# A minibinder against the rhodanese domain of M-phase inducer phosphatase

The target was the rhodanese domain of M-phase inducer phosphatase from Drosophila melanogaster. Every structure and binding outcome described here was computed, not measured.

Target sequence: KVASYRIIDCRYPYEFEGGHIEGAKNLYTTEQILDEFLTVQQTELQQQQNAESGHKRNIIIFHCEFSSERGPKMSRFLRNLDRERNTNAYPALHYPEIYLLHNGYKEFFESHVELCE

Starting binder: QSFSNLSYKIIIKALALVLDQLEYSDEGERDGEISISPSEGATIKAYSEIDGNYKTASISKEEFKALL

Folding the sequences together gives this model.
Amino acid sequence: KVASYRIIDCRYPYEFEGGHIEGAKNLYTTEQILDEFLTVQQTELQQQQNAESGHKRNIIIFHCEFSSERGPKMSRFLRNLDRERNTNAYPALHYPEIYLLHNGYKEFFESHVELCE
Amino acid sequence: QSFSNLSYKIIIKALALVLDQLEYSDEGERDGEISISPSEGATIKAYSEIDGNYKTASISKEEFKALL
């Protein structure tokens, strides 16, 4: 079962301020990802949370604009560095589940054009 | 012209439902993509490193519309 999920909005702040998924955190640079997820303190905390969750999943979801490279870049950065830091404990990871959310906003907006006057 | 936070609430509900359907082992990476749209429902496709294949889960457009 899912214990938690965190949504990371990789768009620039002006985009985030214009509307974002409830609860999302705006992180749009690799330095911000490192500070949020990958400091020694954060990885130790996450390892403890993973052990305490038992069968439960803690999931990270990256979101960006359609066609933007930032979401894929941020998600790959986190995955790659997490794997690198766990080389001696393969296949364990601090963040085993990372997903990229493809934004359906464009389709949603187009299907509701009649309601936008 | 911008839509209300209601659209984001529906996205959150769809995320919760589709993520809950996907089973994985606790080991290795499970990375993938989630697609949510009103016309197609919600789909997750994830690669499981340990299993060496893709895993999928979805909710139908009918199930998605029930969230609206």

The 68-residue binder lay against the target with its first helix, a loop and a strand. On the helix, F3 met target F108 and its neighbors, while Y8, I12, L15 and L19 ran across target I21, I61 and I59. Binder strand residues 30 to 34 paired, backbone to backbone, with target residues 96 to 102. Nearby, binder E29, D31 and E49 formed salt bridges in a basic patch made by target R79 and R83.

Each trial applied several replacements to the baseline, the best design so far, which was initially this starting binder.

## Trial 1: Y8W/E29Y/I44F

Binder Y8 hydrogen-bonded to the backbone of target G19, E29 paired with target R79 and R83, and I44 touched target Y99. Together, the replacements were predicted to impair binding.

The binder shifted. W8 reached target Y5, I7 and F108 and bonded to the E22 backbone instead, Y29 made no lasting contact, and F44 stayed on Y99. Binder L15 and L19 lost hydrophobic contacts, suggesting that the bulkier ring unseated the helix.

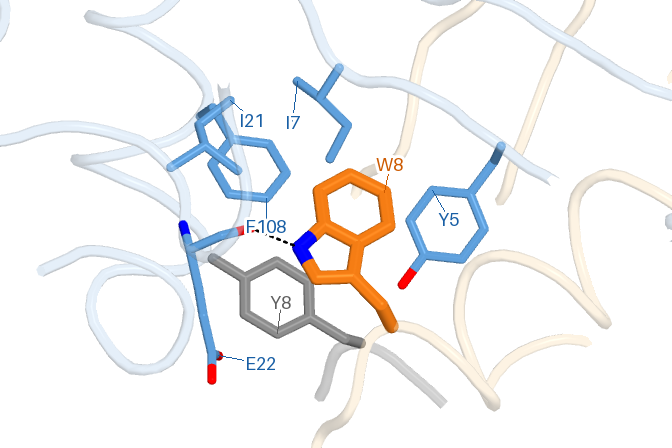
Y8W near target Y5, I7, I21, E22 and F108, with the old side chain gray, the new one orange and target residues blue. Here and below, any dashes link polar atoms that lie close in one sampled model; only those that persist from model to model count as bonds in the text.

## Trial 2: I12F/L19E/E29L

Binder I12 rested on target I21, L19 on I59 and Y99, and E29 on the basic patch. The variant was classed as strongly affinity-lowering in the prediction.

In a shifted pose, F12 met target V2 and Y5, E19 paired with R57, and L29 only grazed the surface. The new salt bridge apparently could not repay the lost hydrophobic contacts.

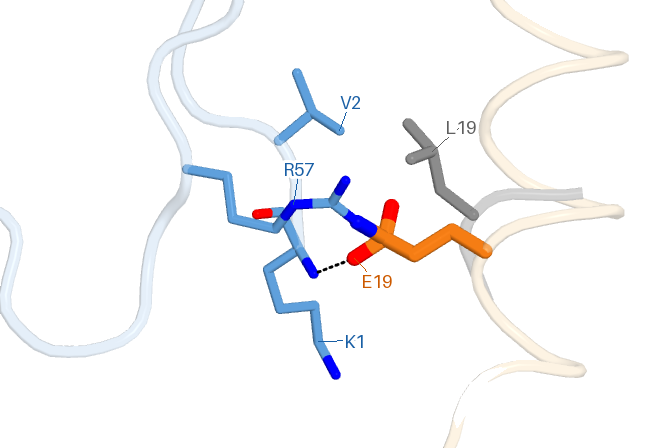
L19E with target K1, V2 and R57.

## Trial 3: Y8F/E27G/E49K

Binder Y8 bonded to target G19, E27 touched P91, and E49 engaged R83 and Y90. The computed verdict for binding was impairment.

F8, lacking the hydroxyl, moved to target Y5 and I7 as the pose changed, and G27 and K49 held no steady contacts. A lysine was probably unwelcome beside target R83.

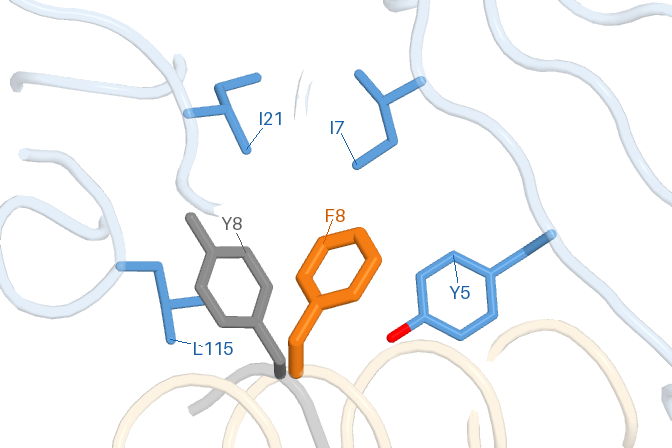
Y8F with target Y5, I7, I21 and L115.

## Trial 4: Y8F/Y24R/G32V

Binder Y8 lay along target G19 to I21, Y24 brushed R57, and G32 paired with the backbone of I98 and L100. With these replacements, the binder was predicted to fall far below the baseline.

No reliable binding arrangement emerged. Valine may have crowded the paired strands, although the missing hydroxyl or added charge could also have contributed.

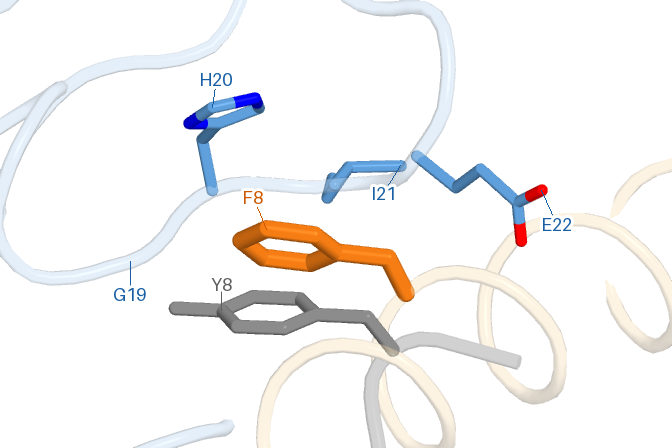
Y8F with target G19, H20, I21 and E22.

## Trial 5: L19E/D20K/E29D

Binder L19 covered target I59 and Y99, D20 skimmed K1 and R57, and E29 bridged R79 and R83. The combination was predicted to weaken binding.

The pose moved, with E19 pairing with target R57, K20 left free, and D29 keeping the bridge to R83. Placing a carboxylate where leucine had covered a hydrophobic surface was a likely cost.

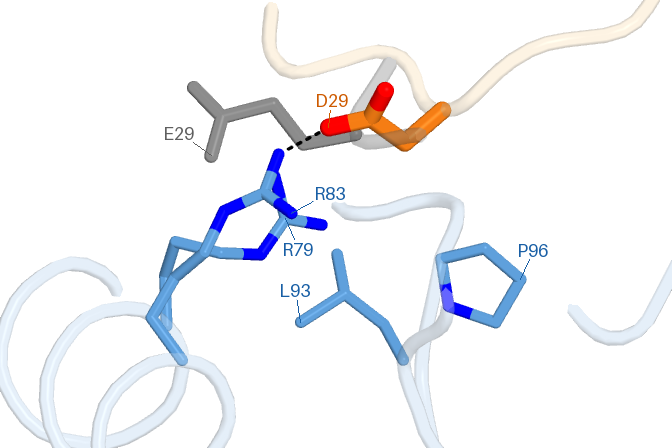
E29D with target R79, R83, L93 and P96.

## Trial 6: L19A/R30E/I34E

Binder L19 and I34 both touched target Y99, I34 also met L101, and R30 formed a salt bridge with E97. Modelling marked the variant as sharply affinity-lowering.

The binder could not be placed with confidence. Plausibly, removing hydrophobic cover while facing target E97 with a like charge undermined both helix and strand.

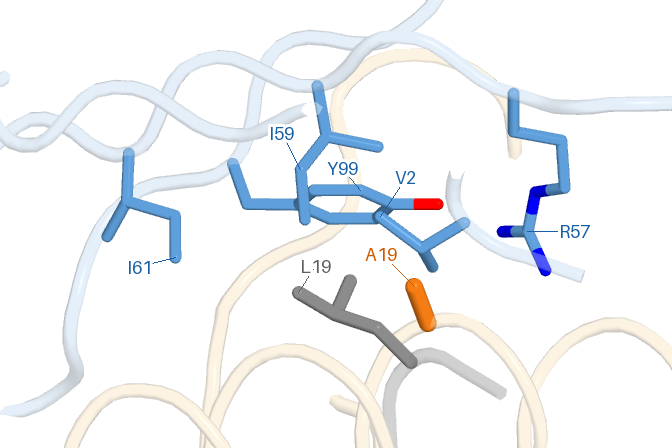
L19A with target V2, R57, I59, I61 and Y99.

## Trial 7: L19S/D20F/L22V

Binder L19 sat on target I59 and Y99, while D20 and L22 lightly touched R57. The predicted verdict was severe impairment.

The complex had no dependable pose. Serine, small and polar, probably could not replace leucine, the only substantial contact among these residues.

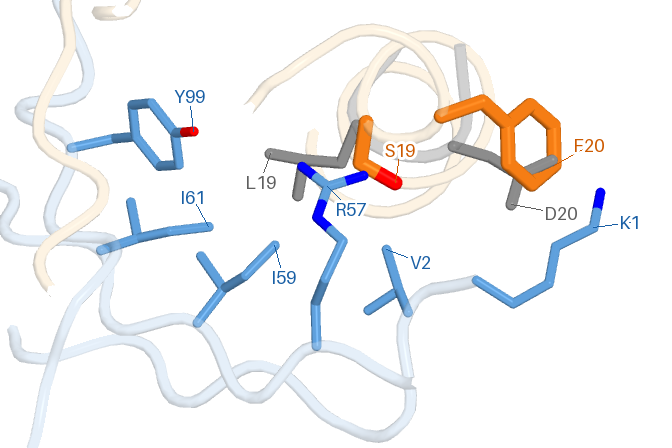
L19S/D20F with target K1, V2, R57, I59, I61 and Y99.

## Trial 8: I12N/A16R/S39D

Binder I12 lay against target I21, A16 scarcely reached Y5, and S39 had no steady partner. With these replacements, the binder was predicted to outbind the baseline.

N12 hydrogen-bonded to target Y5 and the E22 backbone, R16 lay against Y5, and D39 stayed free. Binder L15 and I34 gained contacts with target I7 and I61, respectively. An amide can both donate and accept hydrogen bonds, which may have fixed the helix in place, though its effect was not isolated. This variant became the baseline.

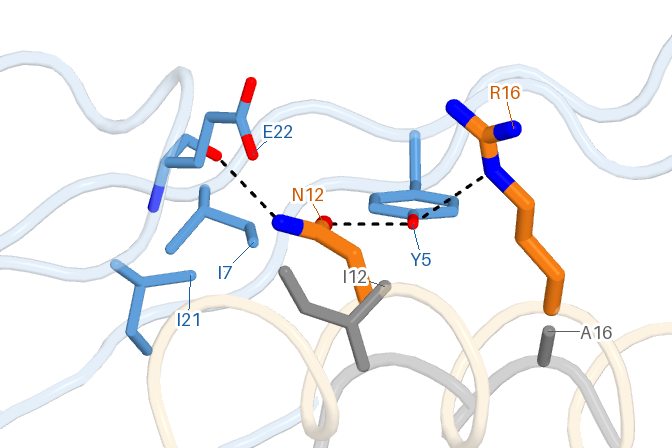
I12N/A16R with target Y5, I7, I21 and E22.

## Trial 9: E29D/S35E/I50L

Binder E29 paired with target R79 and R83, S35 grazed H102, and I50 touched P91. The set left predicted binding about the same.

D29 retained the bridge to target R83, E35 bonded to N103, and L50 remained on P91. These peripheral sites seemed to tolerate modest changes, but the baseline was kept.

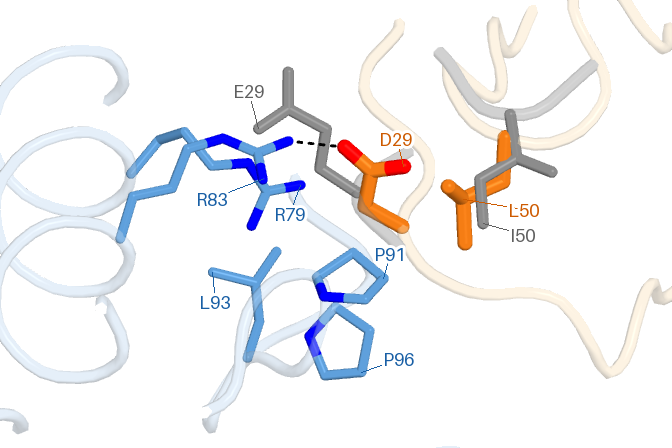
E29D/I50L with target R79, R83, P91, L93 and P96.

## Trial 10: D26Y/G32L/I34T

Binder D26 was free, G32 paired with the target strand, and I34 contacted target I61, Y99 and L101. The variant was computed to be strongly affinity-lowering.

No trustworthy complex was obtained. Leucine may have obstructed strand pairing, while threonine offered less hydrophobic surface than isoleucine.

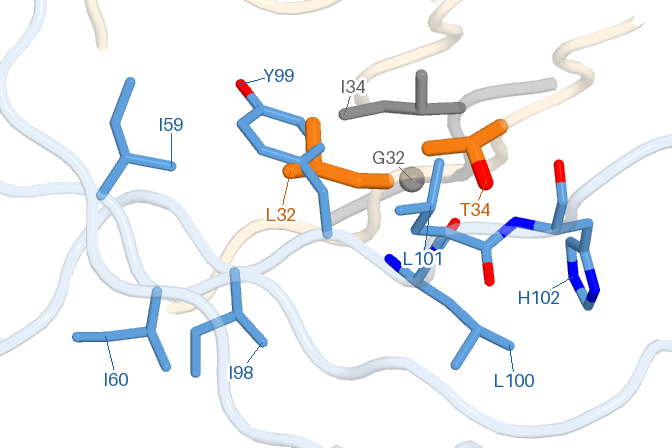
G32L/I34T with target I59, I60 and I98 to H102.

## Trial 11: Q1A/D31E/I34L

Binder Q1 had no steady partner, D31 paired with target R79, and I34 sat among I61, Y99 and L101. The modelled verdict was impaired binding.

E31 and L34 kept the same partners, and A1 remained free, so the contacts did not explain the decline. Isoleucine's greater preference for strands may have mattered.

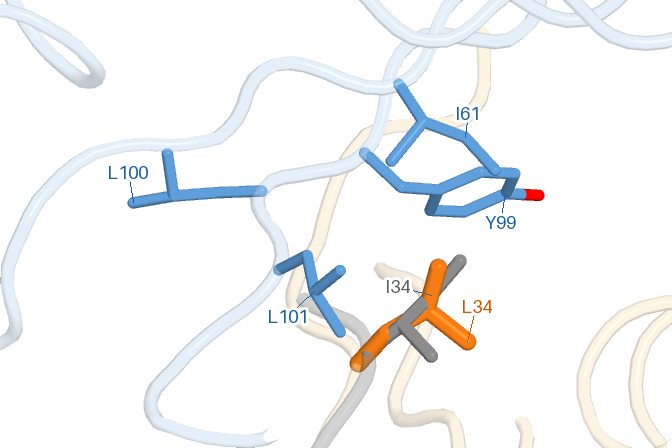
I34L with target I61, Y99, L100 and L101.

## Trial 12: Q1I/F3N/L19M

Binder Q1 was free, F3 now touched target N103, and L19 met Y5, I59 and Y99. So altered, the binder was expected to underperform the baseline.

I1 and N3 made no lasting contacts, and M19 retained only target I59. Even hydrophobic methionine seemed to fit less well than branched leucine, although losing the F3 ring may also have hurt.

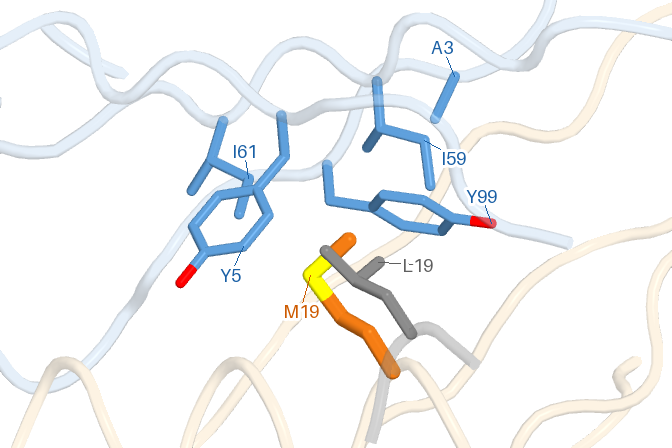
L19M with target A3, Y5, I59, I61 and Y99.

## Trial 13: S2E/R16A/D20V

Binder S2 brushed target C116, R16 lay on Y5, and D20 skimmed K1 and R57. The replacements were predicted to reduce binding.

E2 was free, and A16 and V20 made only glancing contacts. New contacts with target Y105 and F108 elsewhere on the helix apparently did not offset losing the arginine's cover of Y5 and an acid near basic residues.

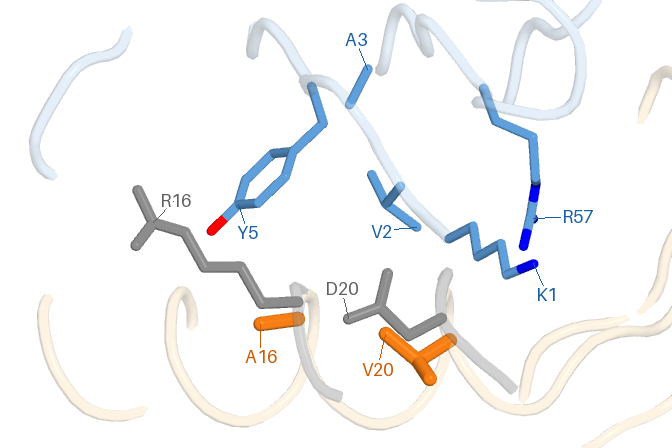
R16A/D20V with target K1, V2, A3, Y5 and R57.

## Trial 14: Y8L/K9Y/G32A

Binder Y8 bonded to target G19, K9 grazed E22, and G32 paired with I98 and L100. The prediction classed the variant as sharply affinity-lowering.

Its placement was uncertain. Even a methyl group may have been too much at binder position 32, but the simultaneous loss of Y8 left the cause open.

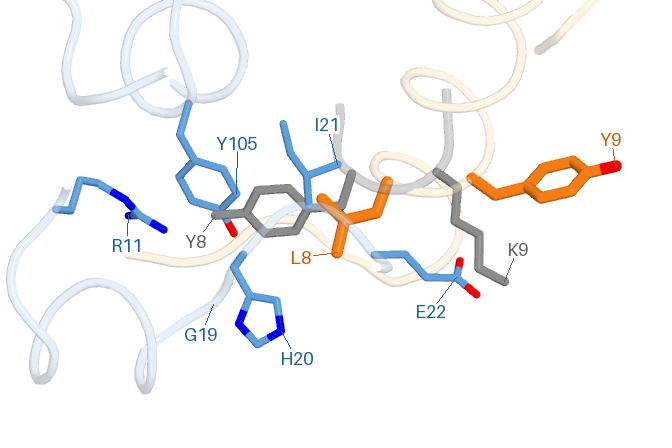
Y8L/K9Y with target R11, G19 to E22 and Y105.

## Trial 15: K9M/L19Q/D39Q

Binder K9 lightly touched target E22, L19 covered Y5, I59 and Y99, and D39 was free. The computed verdict was a large impairment.

M9 and Q39 had no steady partners, and Q19 touched only target R57. The pose shifted and binder N12 lost its hydrogen bonds, suggesting that L19 had helped hold the whole helix in register.

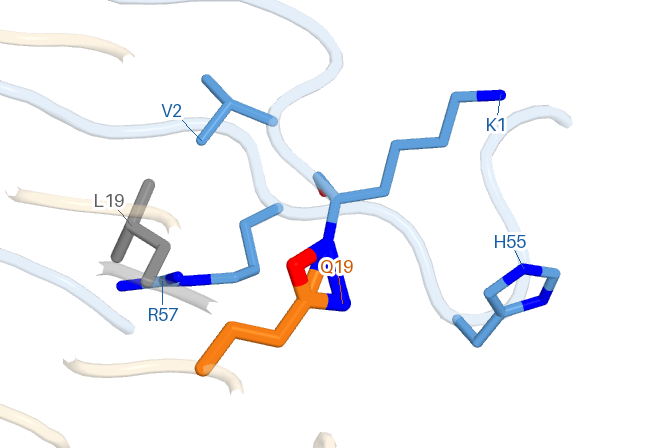
L19Q with target K1, V2, H55 and R57.

## Trial 16: E29Q/E33V/D39A

Binder E29 bridged target R79 and R83, E33 touched H102, and D39 had no partner. With these replacements, the binder was predicted to surpass the baseline.

Q29 lay against target R79 and L93 and hydrogen-bonded to R83, so a charge was not required there. V33 reached target F108, and A39 stayed free. Valine suits both a strand and an aromatic neighbor, which may have helped. This variant became the baseline.

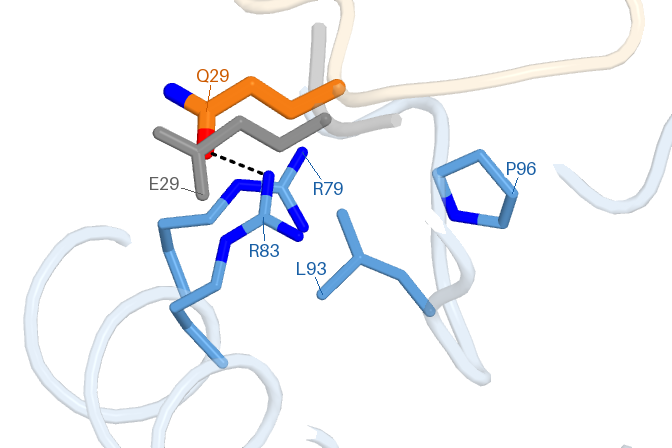
E29Q with target R79, R83, L93 and P96.

## Trial 17: K13R/Y24F/I44F

Binder K13 was free, Y24 now rested on target R57 and E97, and I44 touched Y99. The combination was predicted to improve binding.

R13 and F24 made no lasting contacts, while F44 lay on target Y99. Binder G32 lost its bond to target I98, but R30 gained a backbone hydrogen bond to target R79 and no longer sat close to R57. Relief of that repulsion may have contributed. All three replacements entered the baseline.

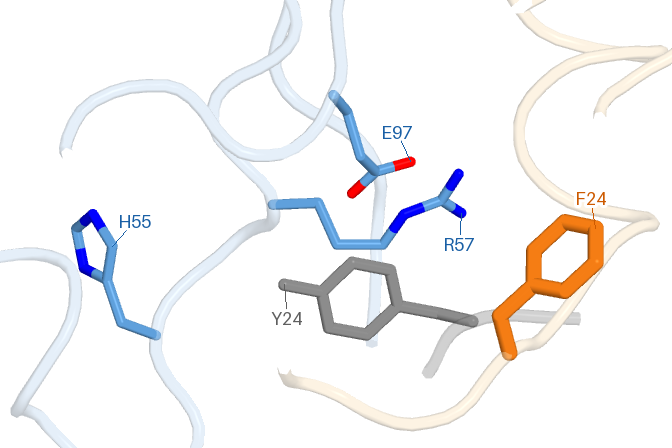
Y24F with target H55, R57 and E97.

## Trial 18: L15I/E27P/Q29E

Binder L15 contacted target Y5, I7 and I61, E27 touched P91, and Q29 bonded to R83. The variant was modelled as strongly affinity-lowering.

I15 traded target I7 and I61 for L101, P27 only brushed P96, and E29 touched L93 without regaining its salt bridges. Since glutamate had served earlier, a distorted loop or poorer helix fit seemed the likelier cause.

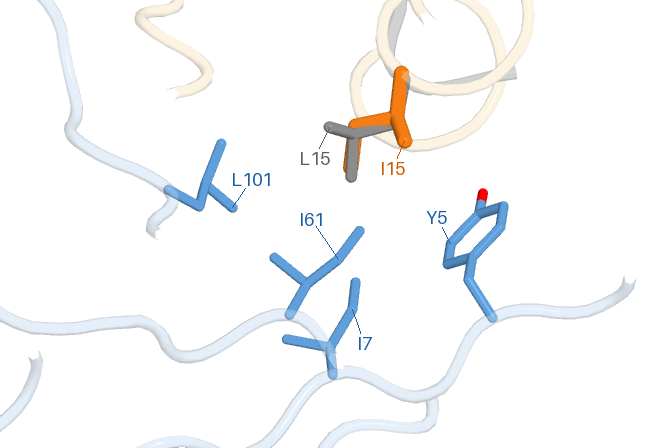
L15I with target Y5, I7, I61 and L101.

## Trial 19: E23P/E27D/P38T

Binder E23 was free, E27 touched target P91, and P38 rested on F108. The predicted verdict was severe impairment.

No credible pose was found. Adding one proline and removing another may have reshaped the loops flanking the binder's pairing strand.

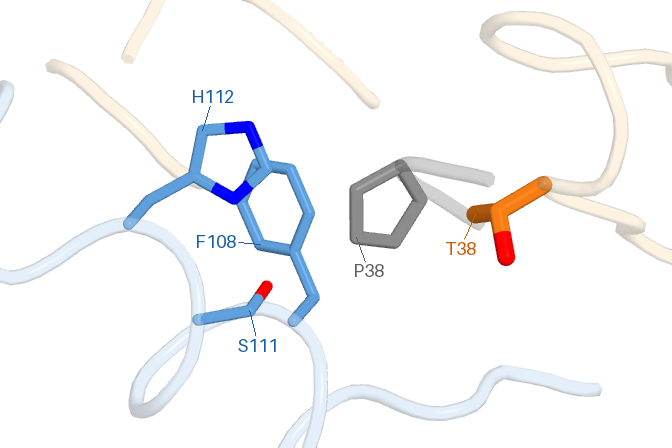
P38T with target F108, S111 and H112.

## The resulting design

The best design came from trial 17 and carried I12N/K13R/A16R/Y24F/E29Q/E33V/S39A/I44F. Its predicted binding was far better than that of the starting binder, and its interface was modelled with confidence.

Final binder: QSFSNLSYKIINRALRLVLDQLEFSDEGQRDGVISISPAEGATFKAYSEIDGNYKTASISKEEFKALL

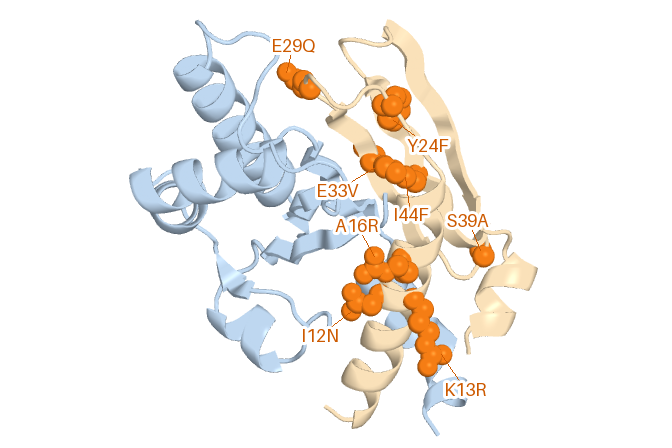
The final complex, with the target pale blue, the binder pale orange and side chains that differ from the start as orange spheres.

## What this target wants from a binder

Because replacements came in groups, preferences at single positions remain inferences. The predictions favored a helix with tyrosine at binder position 8, bonding to the target backbone around G19, and leucines at 15 and 19 covering the hydrophobic surface of target Y5, I7, I59, I61 and Y99. Asparagine at binder position 12 and arginine at 16 suited target Y5.

They also favored a strand paired with the target's own, with binder R30 facing target E97, glycine at 32, and isoleucine at 34 against target I61, Y99 and L101. Valine at binder position 33 and phenylalanine at 44 accompanied predicted gains. Target R79 and R83 were well served by acids at binder positions 31 and 49 and glutamine at 29, while binder E27 and P38 rested on target P91 and F108.

The predictions argued against any side chain at binder position 32, polar residues at 19 or 34, loss of the tyrosine at 8, a positive charge at 49, and proline changes in the loops. Even conservative swaps at 15, 19 and 34 appeared only in variants with weaker predicted binding, suggesting that this surface selects for shape as well as hydrophobicity.